Designing a minibinder for a RecB-family nuclease-like protein

How can a small protein grip a surface that combines an exposed strand edge, nonpolar side chains and scattered charges? Backbone groups along the edge need hydrogen-bond partners, and any charge that gets covered must be compensated for the water it loses. That is the problem posed by this site on a RecB-family nuclease-like protein from Thermoproteota.

The target sequence, which may be one domain of the protein: MVATVIPVVHDVSSAQRLIDMARTVYGLGYRVLVATRVYGAAAQNGVPEAMRIALRLGRSFVTLPELRDAVELFTPNTIIVVSKDYGEPMTIDEIAGLAKDKTMIVFGGGDPGITKQDIAVGRPVYIKGVEGRLSPVAEAALILYALRSQTQEPRDTQSS

The starting binder, 80 residues long: MAYFTLVLKNLKDKDGEEFSLYIDVEEDEDTGLYNVKLYISKDAINEESLERGKEYQVTEKVLRIIFKMVRDLINESLDQ

Co-folded model of the target and the binder:
Amino acid sequence: MVATVIPVVHDVSSAQRLIDMARTVYGLGYRVLVATRVYGAAAQNGVPEAMRIALRLGRSFVTLPELRDAVELFTPNTIIVVSKDYGEPMTIDEIAGLAKDKTMIVFGGGDPGITKQDIAVGRPVYIKGVEGRLSPVAEAALILYALRSQTQEPRDTQSS
Amino acid sequence: MAYFTLVLKNLKDKDGEEFSLYIDVEEDEDTGLYNVKLYISKDAINEESLERGKEYQVTEKVLRIIFKMVRDLINESLDQ
Repeated sequence: MVATVIPVVHDVSSAQRLIDMARTVYGLGYRVLVATRVYGAAAQNGVPEAMRIALRLGRSFVTLPELRDAVELFTPNTIIVVSKDYGEPMTIDEIAGLAKDKTMIVFGGGDPGITKQDIAVGRPVYIKGVEGRLSPVAEAALILYALRSQTQEPRDTQSS
Repeated sequence: MAYFTLVLKNLKDKDGEEFSLYIDVEEDEDTGLYNVKLYISKDAINEESLERGKEYQVTEKVLRIIFKMVRDLINESLDQ
């Protein structure tokens, strides 16, 4: 079982939040971070720093205007959207078990979280048993850490 | 304000050799055209490499072609 995971942070205006997300995503070993609908201090100050982090680590960083642009660019087989407001409650292991083939997983970038219109691109989930609101970076850390144990280097599947 | 920006590592050309791609796109509000900064290299890309990008002004139609080409490169490099 091999899965390619594409983390997305959507609708982010805080530079520090974008930077922390980049550090978290790359620190957990993921190769790419996509940021969609980036504005305010995140666009002005966060994007340059996230780019610098990616370059130092030899990783990929992408910004795009809207979430659907990310879907078009990466053509994922599975899209998971993390939303406390709209998500089906699942354990972290159940969420990680959804990651098959090329999986895009979308985290919100601020308050309020991902809107109902935005979640239509994929399957909304949330971490079962969480009583309060977690920061998006904390949500990403928990879920992406669990996905690491199921993620391998891409197997050679071009002949199959 | 950037319309989109990307650095992509580990893309593969037709011979299977890895290369990196940097694109930065901003809309020119005065003309409605797009300013594209583009850098491609088989060597490592770093912060200094981003300054070496060549700049072009293109229509939305050309920008769309570039976007679709990047999509195709990603798919070829990630493999299904």

All structures here, and every gain, loss or lack of effect, are computed estimates rather than measurements.

In the starting model, the binder's first strand pairs with the target strand at F61 and T63, while its second helix lies against target E72, L73 and F74. Below, residues belong to the binder unless marked as the target's. Each design is compared with its parent sequence, the best so far, and substitutions carry forward only when the design outranks it.

What does E47L/I74K do to the starting binder?

Result: The design ranks far worse. In the parent, loop residue E47 forms a salt bridge with target R52, and I74 in the second helix rests against target L73 and F74. The variant cannot be placed reliably, so its contacts are unknown. Losing an ion pair and bringing charge to a nonpolar patch are both plausible costs.

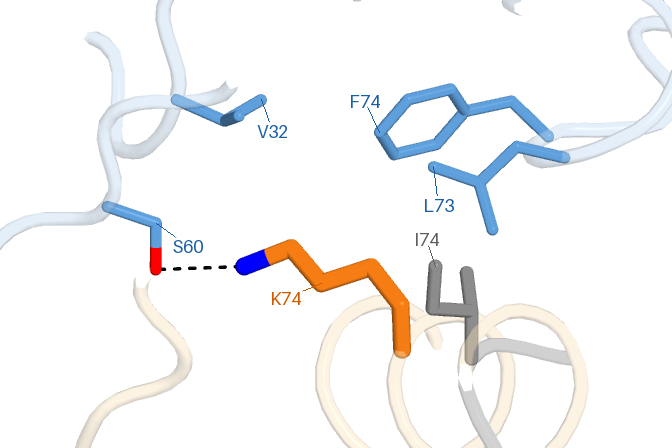
I74K is shown near target V32, S60, L73 and F74, with the old side chain gray, the new one orange and target residues blue. In every panel, a dashed line is a polar contact in that particular model; some don't hold up in repeat predictions, and the text doesn't count them.

How does F67R/R71W, in the second helix, fare?

Result: Predicted affinity is much lower. R67 makes salt bridges with target D69 and E72 but gives up the phenylalanine's contact with target L73. W71 lies against target L64 and L73, yet V70 leaves that patch and R64 loses its bridge to target E72. The new ion pairs apparently cannot make up for the disturbed packing.

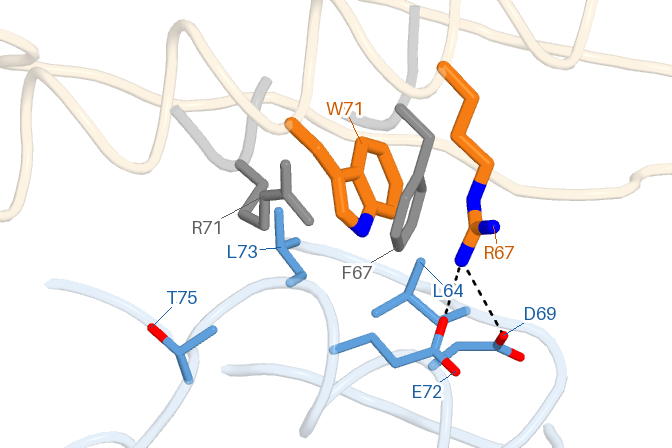
F67R/R71W is shown with target L64, D69, E72, L73 and T75.

What follows from K9N/Q80N?

Result: This design ranks better and becomes the parent sequence. In the loop after the first strand, N9 keeps lysine's contacts with target G58, R59 and S60 and adds a hydrogen bond to the backbone of target R59. Position 80 has no lasting contact either way, although neighboring D79 gains a salt bridge with target K102. Either new interaction could contribute.

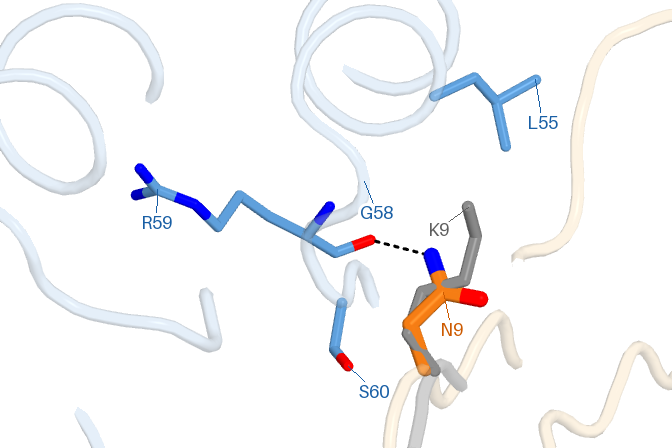
K9N appears beside target L55, G58, R59 and S60.

How does I45S/I74M compare?

Result: It is predicted to bind far more weakly. Loop residue I45 leans on target L55, which serine only grazes. M74 still meets target F74 but no longer target L73, and N10 loses its hydrogen bond to target R31. Thinner nonpolar contact in two places may explain the drop.

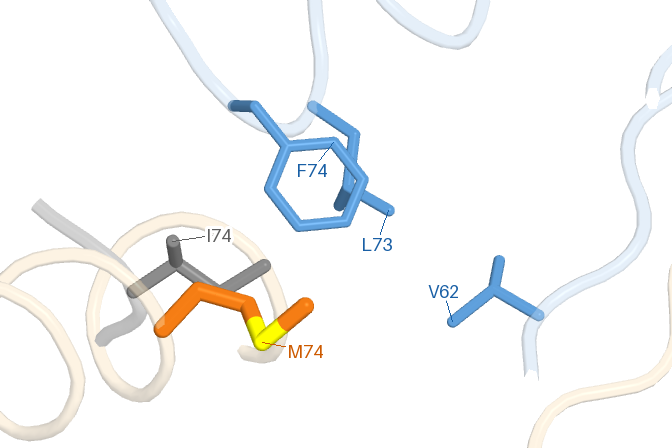
I74M is drawn with target V62, L73 and F74.

What about N9Q/I74M?

Result: The ranking is essentially unchanged. Glutamine, also an amide, reproduces the hydrogen bonds of N9, and this time M74 reaches both target L73 and F74. Methionine therefore seems tolerable at 74, which points to I45S, or that particular pairing, as the trouble in the previous design.

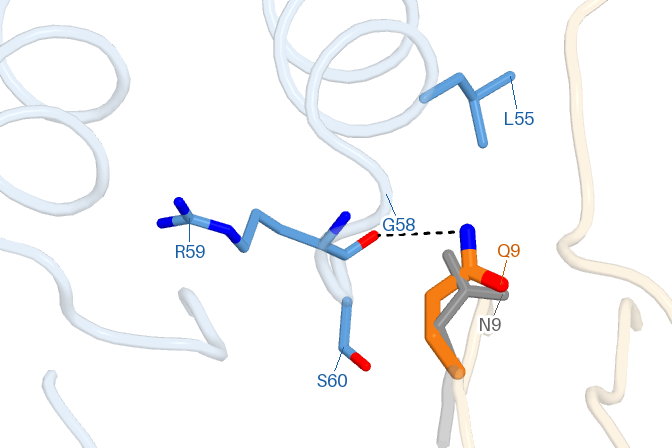
N9Q is shown among target L55, G58, R59 and S60.

What is the effect of V7F/I74R?

Result: The design is far inferior by the score. On the first strand, F7 keeps valine's contacts with target M51 and L55 and extends to target A54. R74 loses target L73, and the N9 side-chain hydrogen bond moves from target R59 to G58. Charge at 74 is again a likely culprit, though the bulky ring may share the blame.

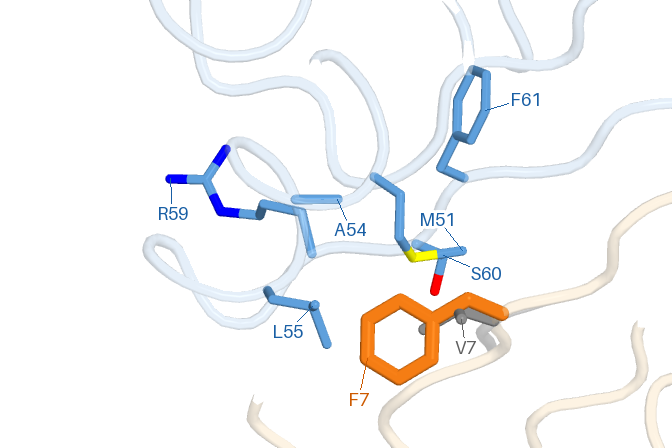
V7F faces target M51, A54, L55 and F61.

Does I40L/D79E alter the prediction?

Result: Predicted affinity stays about level. Position 40, in the fourth strand, makes no sustained target contact with either side chain. E79 loses the salt bridge that D79 makes with target K102, suggesting that this pair at the helix end contributes little.

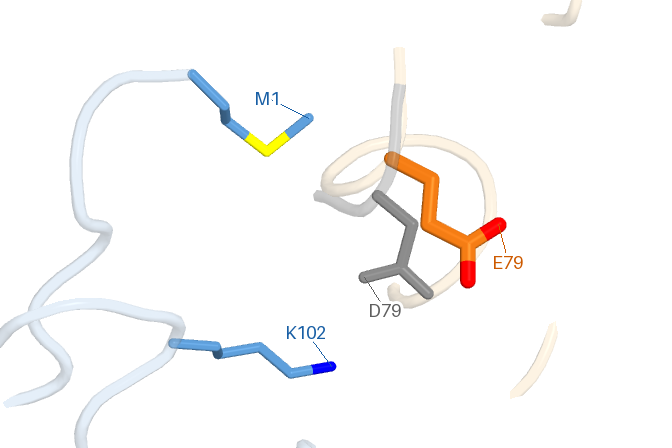
D79E is pictured with target M1 and K102.

What happens with L6V/V7T in the first strand?

Result: The pair is expected to reduce affinity. V6 still touches target V62, and T7 preserves the backbone hydrogen bond with target F61, but side-chain contact with target M51 and L55 disappears. Threonine resembles valine with a hydroxyl in place of a methyl, so polarity probably suits this patch poorly.

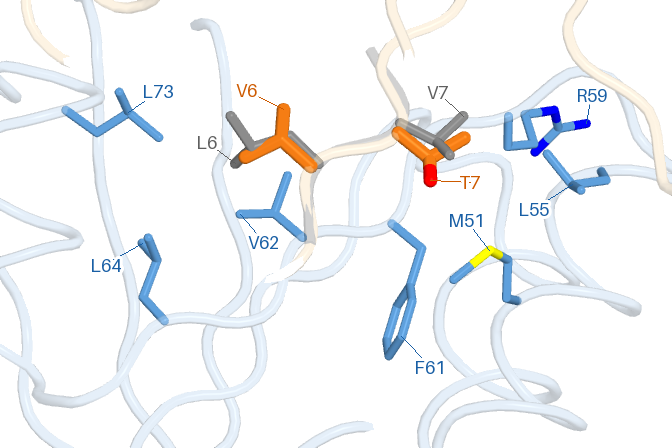
L6V/V7T is shown with target M51, L55, F61 and V62.

Where does N9I/R64K rank?

Result: It ranks worse than the parent. I9 stays against target G58 and R59, but its side chain cannot form a hydrogen bond. In the second helix, K64 fails to keep arginine's salt bridge with target E72 despite having the same charge, perhaps because it is shorter. Either loss could matter.

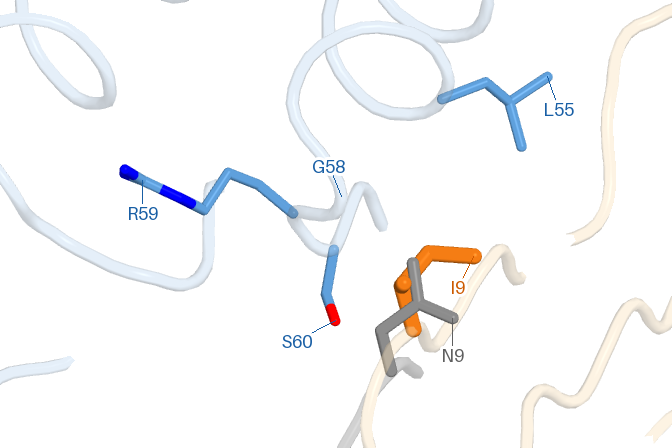
N9I is seen next to target L55, G58, R59 and S60.

What comes of V7L/G53A?

Result: The design is predicted to bind more tightly and becomes the parent sequence. L7 retains the strand pairing and touches target A54 as well as M51 and L55. Elsewhere, F67 trades target D69 for L64, and I45 eases away from target L55. Leucine plausibly fills the nonpolar patch better than valine. Loop position 53 has no regular target contact before or after, but alanine could help by stiffening the binder.

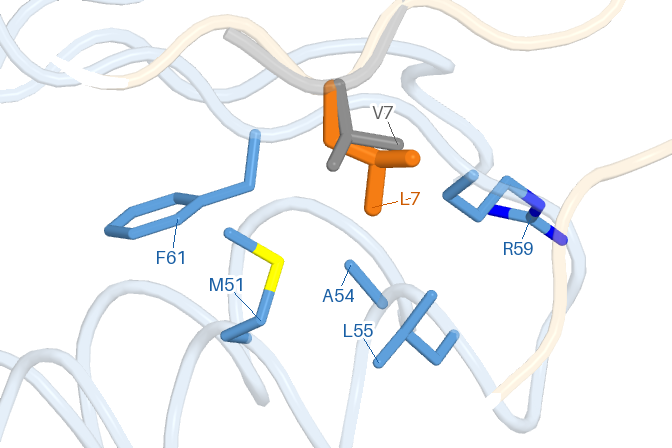
V7L is drawn against target M51, A54, L55, R59 and F61.

How does the first strand respond to Y3S/T5I?

Result: The design is comparable by the score. S3 only brushes target P65, where tyrosine rests against it. I5 keeps threonine's contact with target M51 and its hydrogen bonds to target T63, which use the binder's backbone. Neither the ring at 3 nor the hydroxyl at 5 appears essential.

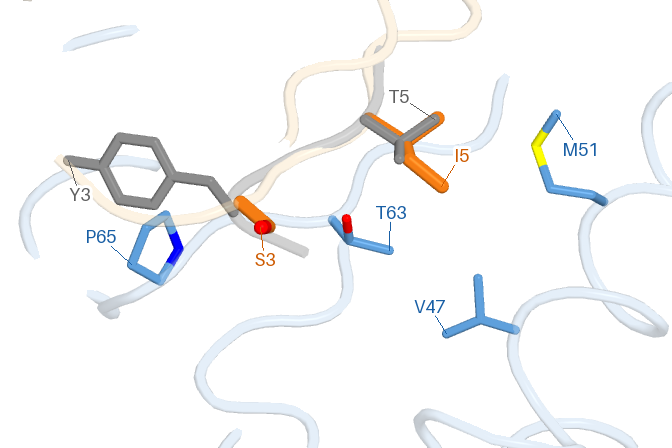
Y3S/T5I appears with target V47, M51, T63 and P65.

What do the loop substitutions I45M/N46T do?

Result: They leave predicted affinity much as it is. Old and new side chains alike only skim target L55, so there is little contact to change. If serine at 45 was costly earlier, the reason may be that the loop itself prefers a nonpolar residue there.

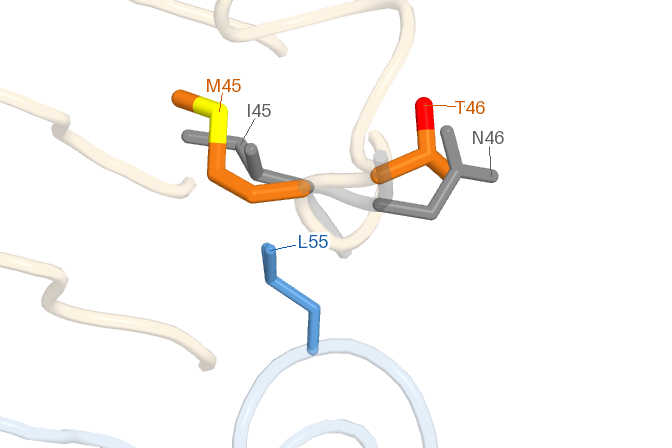
I45M/N46T is shown near target L55.

How does T5I/L78D perform?

Result: It ranks about level with the parent. I5 again matches threonine's contacts. Near the end of the second helix, L78 lies against target T4 and K102, whereas D78 forms a salt bridge with that lysine as D79 loses its own. One ion pair seems simply to replace another.

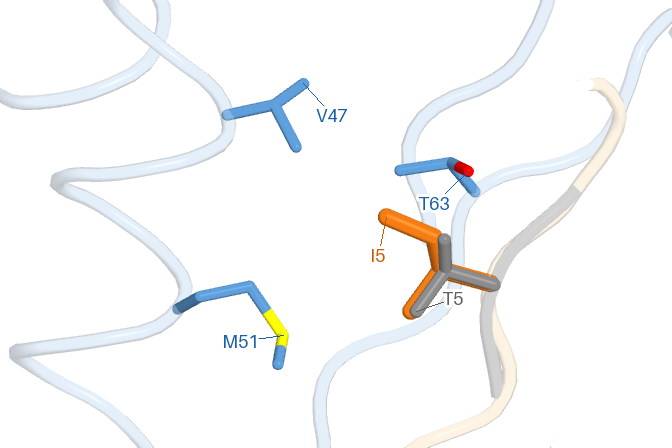
T5I is pictured beside target V47, M51 and T63.

What does F67Y/V70R do in the second helix?

Result: It is expected to reduce affinity sharply. F67 sits against target L64, E72 and L73, but tyrosine, larger by only a hydroxyl, holds no lasting contact. R70 still touches target L73, as valine does, while neighboring R71 loses target E72 and L73. A hydroxyl and a charge may both be hard to accommodate near these leucines, and their effects cannot be separated here.

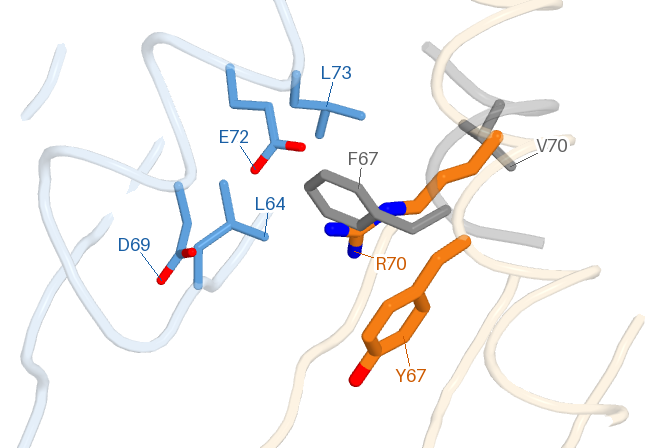
F67Y/V70R is drawn with target L64, D69, E72 and L73.

And T5I/A44E?

Result: No clear change in affinity is predicted. I5 behaves as before. Loop residue A44 has no persistent target contact, and glutamate comes only to the fringe of target R31 and G58. It forms no salt bridge, so an opposite charge nearby is apparently not enough to help.

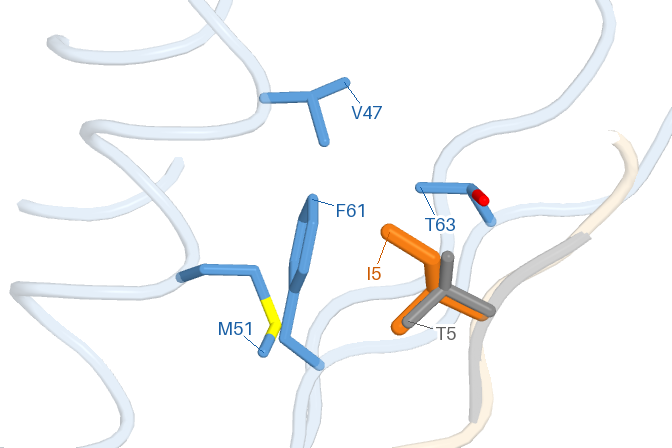
T5I is shown with target V47, M51, F61 and T63.

Where does T5I/N10G stand?

Result: It is on a par with the parent by the score. I5 once more keeps its contacts with target M51 and T63. In the loop, glycine gives up the hydrogen bond from N10 to target R31, which therefore looks dispensable. As in the other T5I designs, L7 loses touch with target A54 at no evident cost, so that contact alone is unlikely to explain the gain from V7L/G53A.

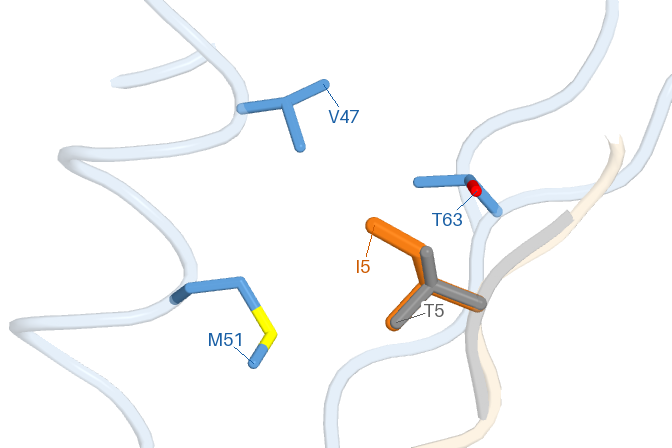
T5I appears near target V47, M51 and T63.

What is the effect of L6D/Y22E?

Result: The design is predicted to bind far more weakly. L6 in the first strand rests on target V62, whereas aspartate finds no stable partner. Y22 in the third strand lies against target M51, which glutamate only grazes. The binder shifts on the target, and Y3, L7 and N9 each lose a contact. Two carboxylates probably suit this nonpolar surface poorly, and they may also unsettle the binder's own sheet.

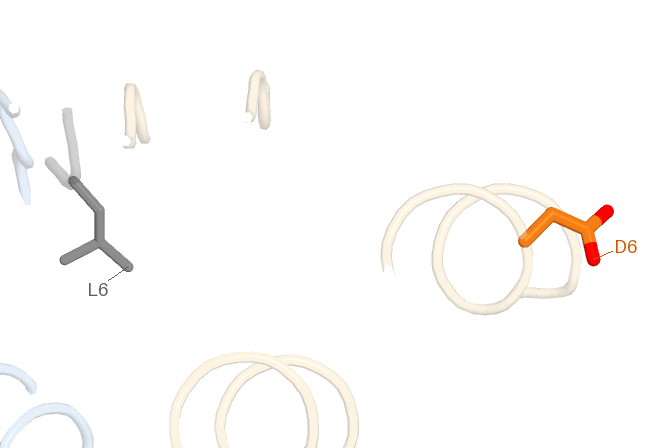
L6D is shown with the parent binder overlaid on the new pose, and no target residue is near enough to be drawn.

Which design is best overall?

The best carries V7L/K9N/G53A/Q80N. It ranks far better than the starting binder, and its interface is predicted with confidence.

Its sequence: MAYFTLLLNNLKDKDGEEFSLYIDVEEDEDTGLYNVKLYISKDAINEESLERAKEYQVTEKVLRIIFKMVRDLINESLDN

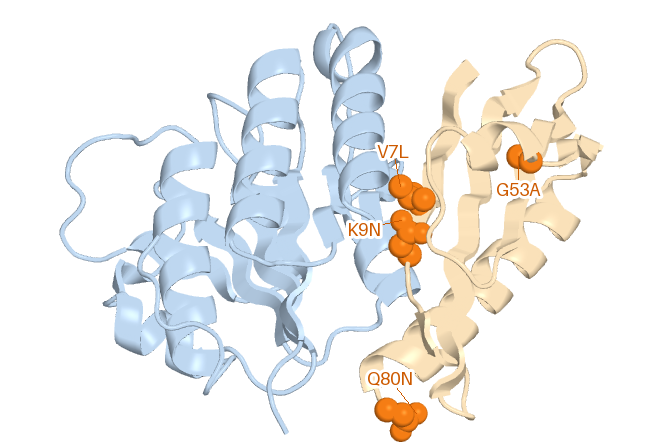
The whole final complex is shown with the target pale blue, the binder pale orange and the side chains of V7L/K9N/G53A/Q80N as orange spheres.

What does this target want from a binder?

The predictions favor a strand whose backbone pairs with target F61 and T63, backed by nonpolar side chains: L6 and L8 on target V62, and an aliphatic residue at 7, leucine in the best design, on target M51 and L55. At 9 they favor an amide, asparagine or glutamine, that can hydrogen bond to the backbone of target R59. On the second helix, they favor phenylalanine at 67 and nonpolar residues at 70 and 74 to cover target L64, L73 and F74, with arginine at 64 reaching target E72.

The substitutions tried at 3, 5, 10, 40, 44, 46, 78 and 79 appear tolerated. The designs that rank worse suggest avoiding charge at 6, 22, 67, 70 and 74, and hydroxyl groups at 7, 45 and 67, though each was tried alongside another substitution. Overall, the predictions favor keeping the nonpolar contacts intact over trading them for extra salt bridges.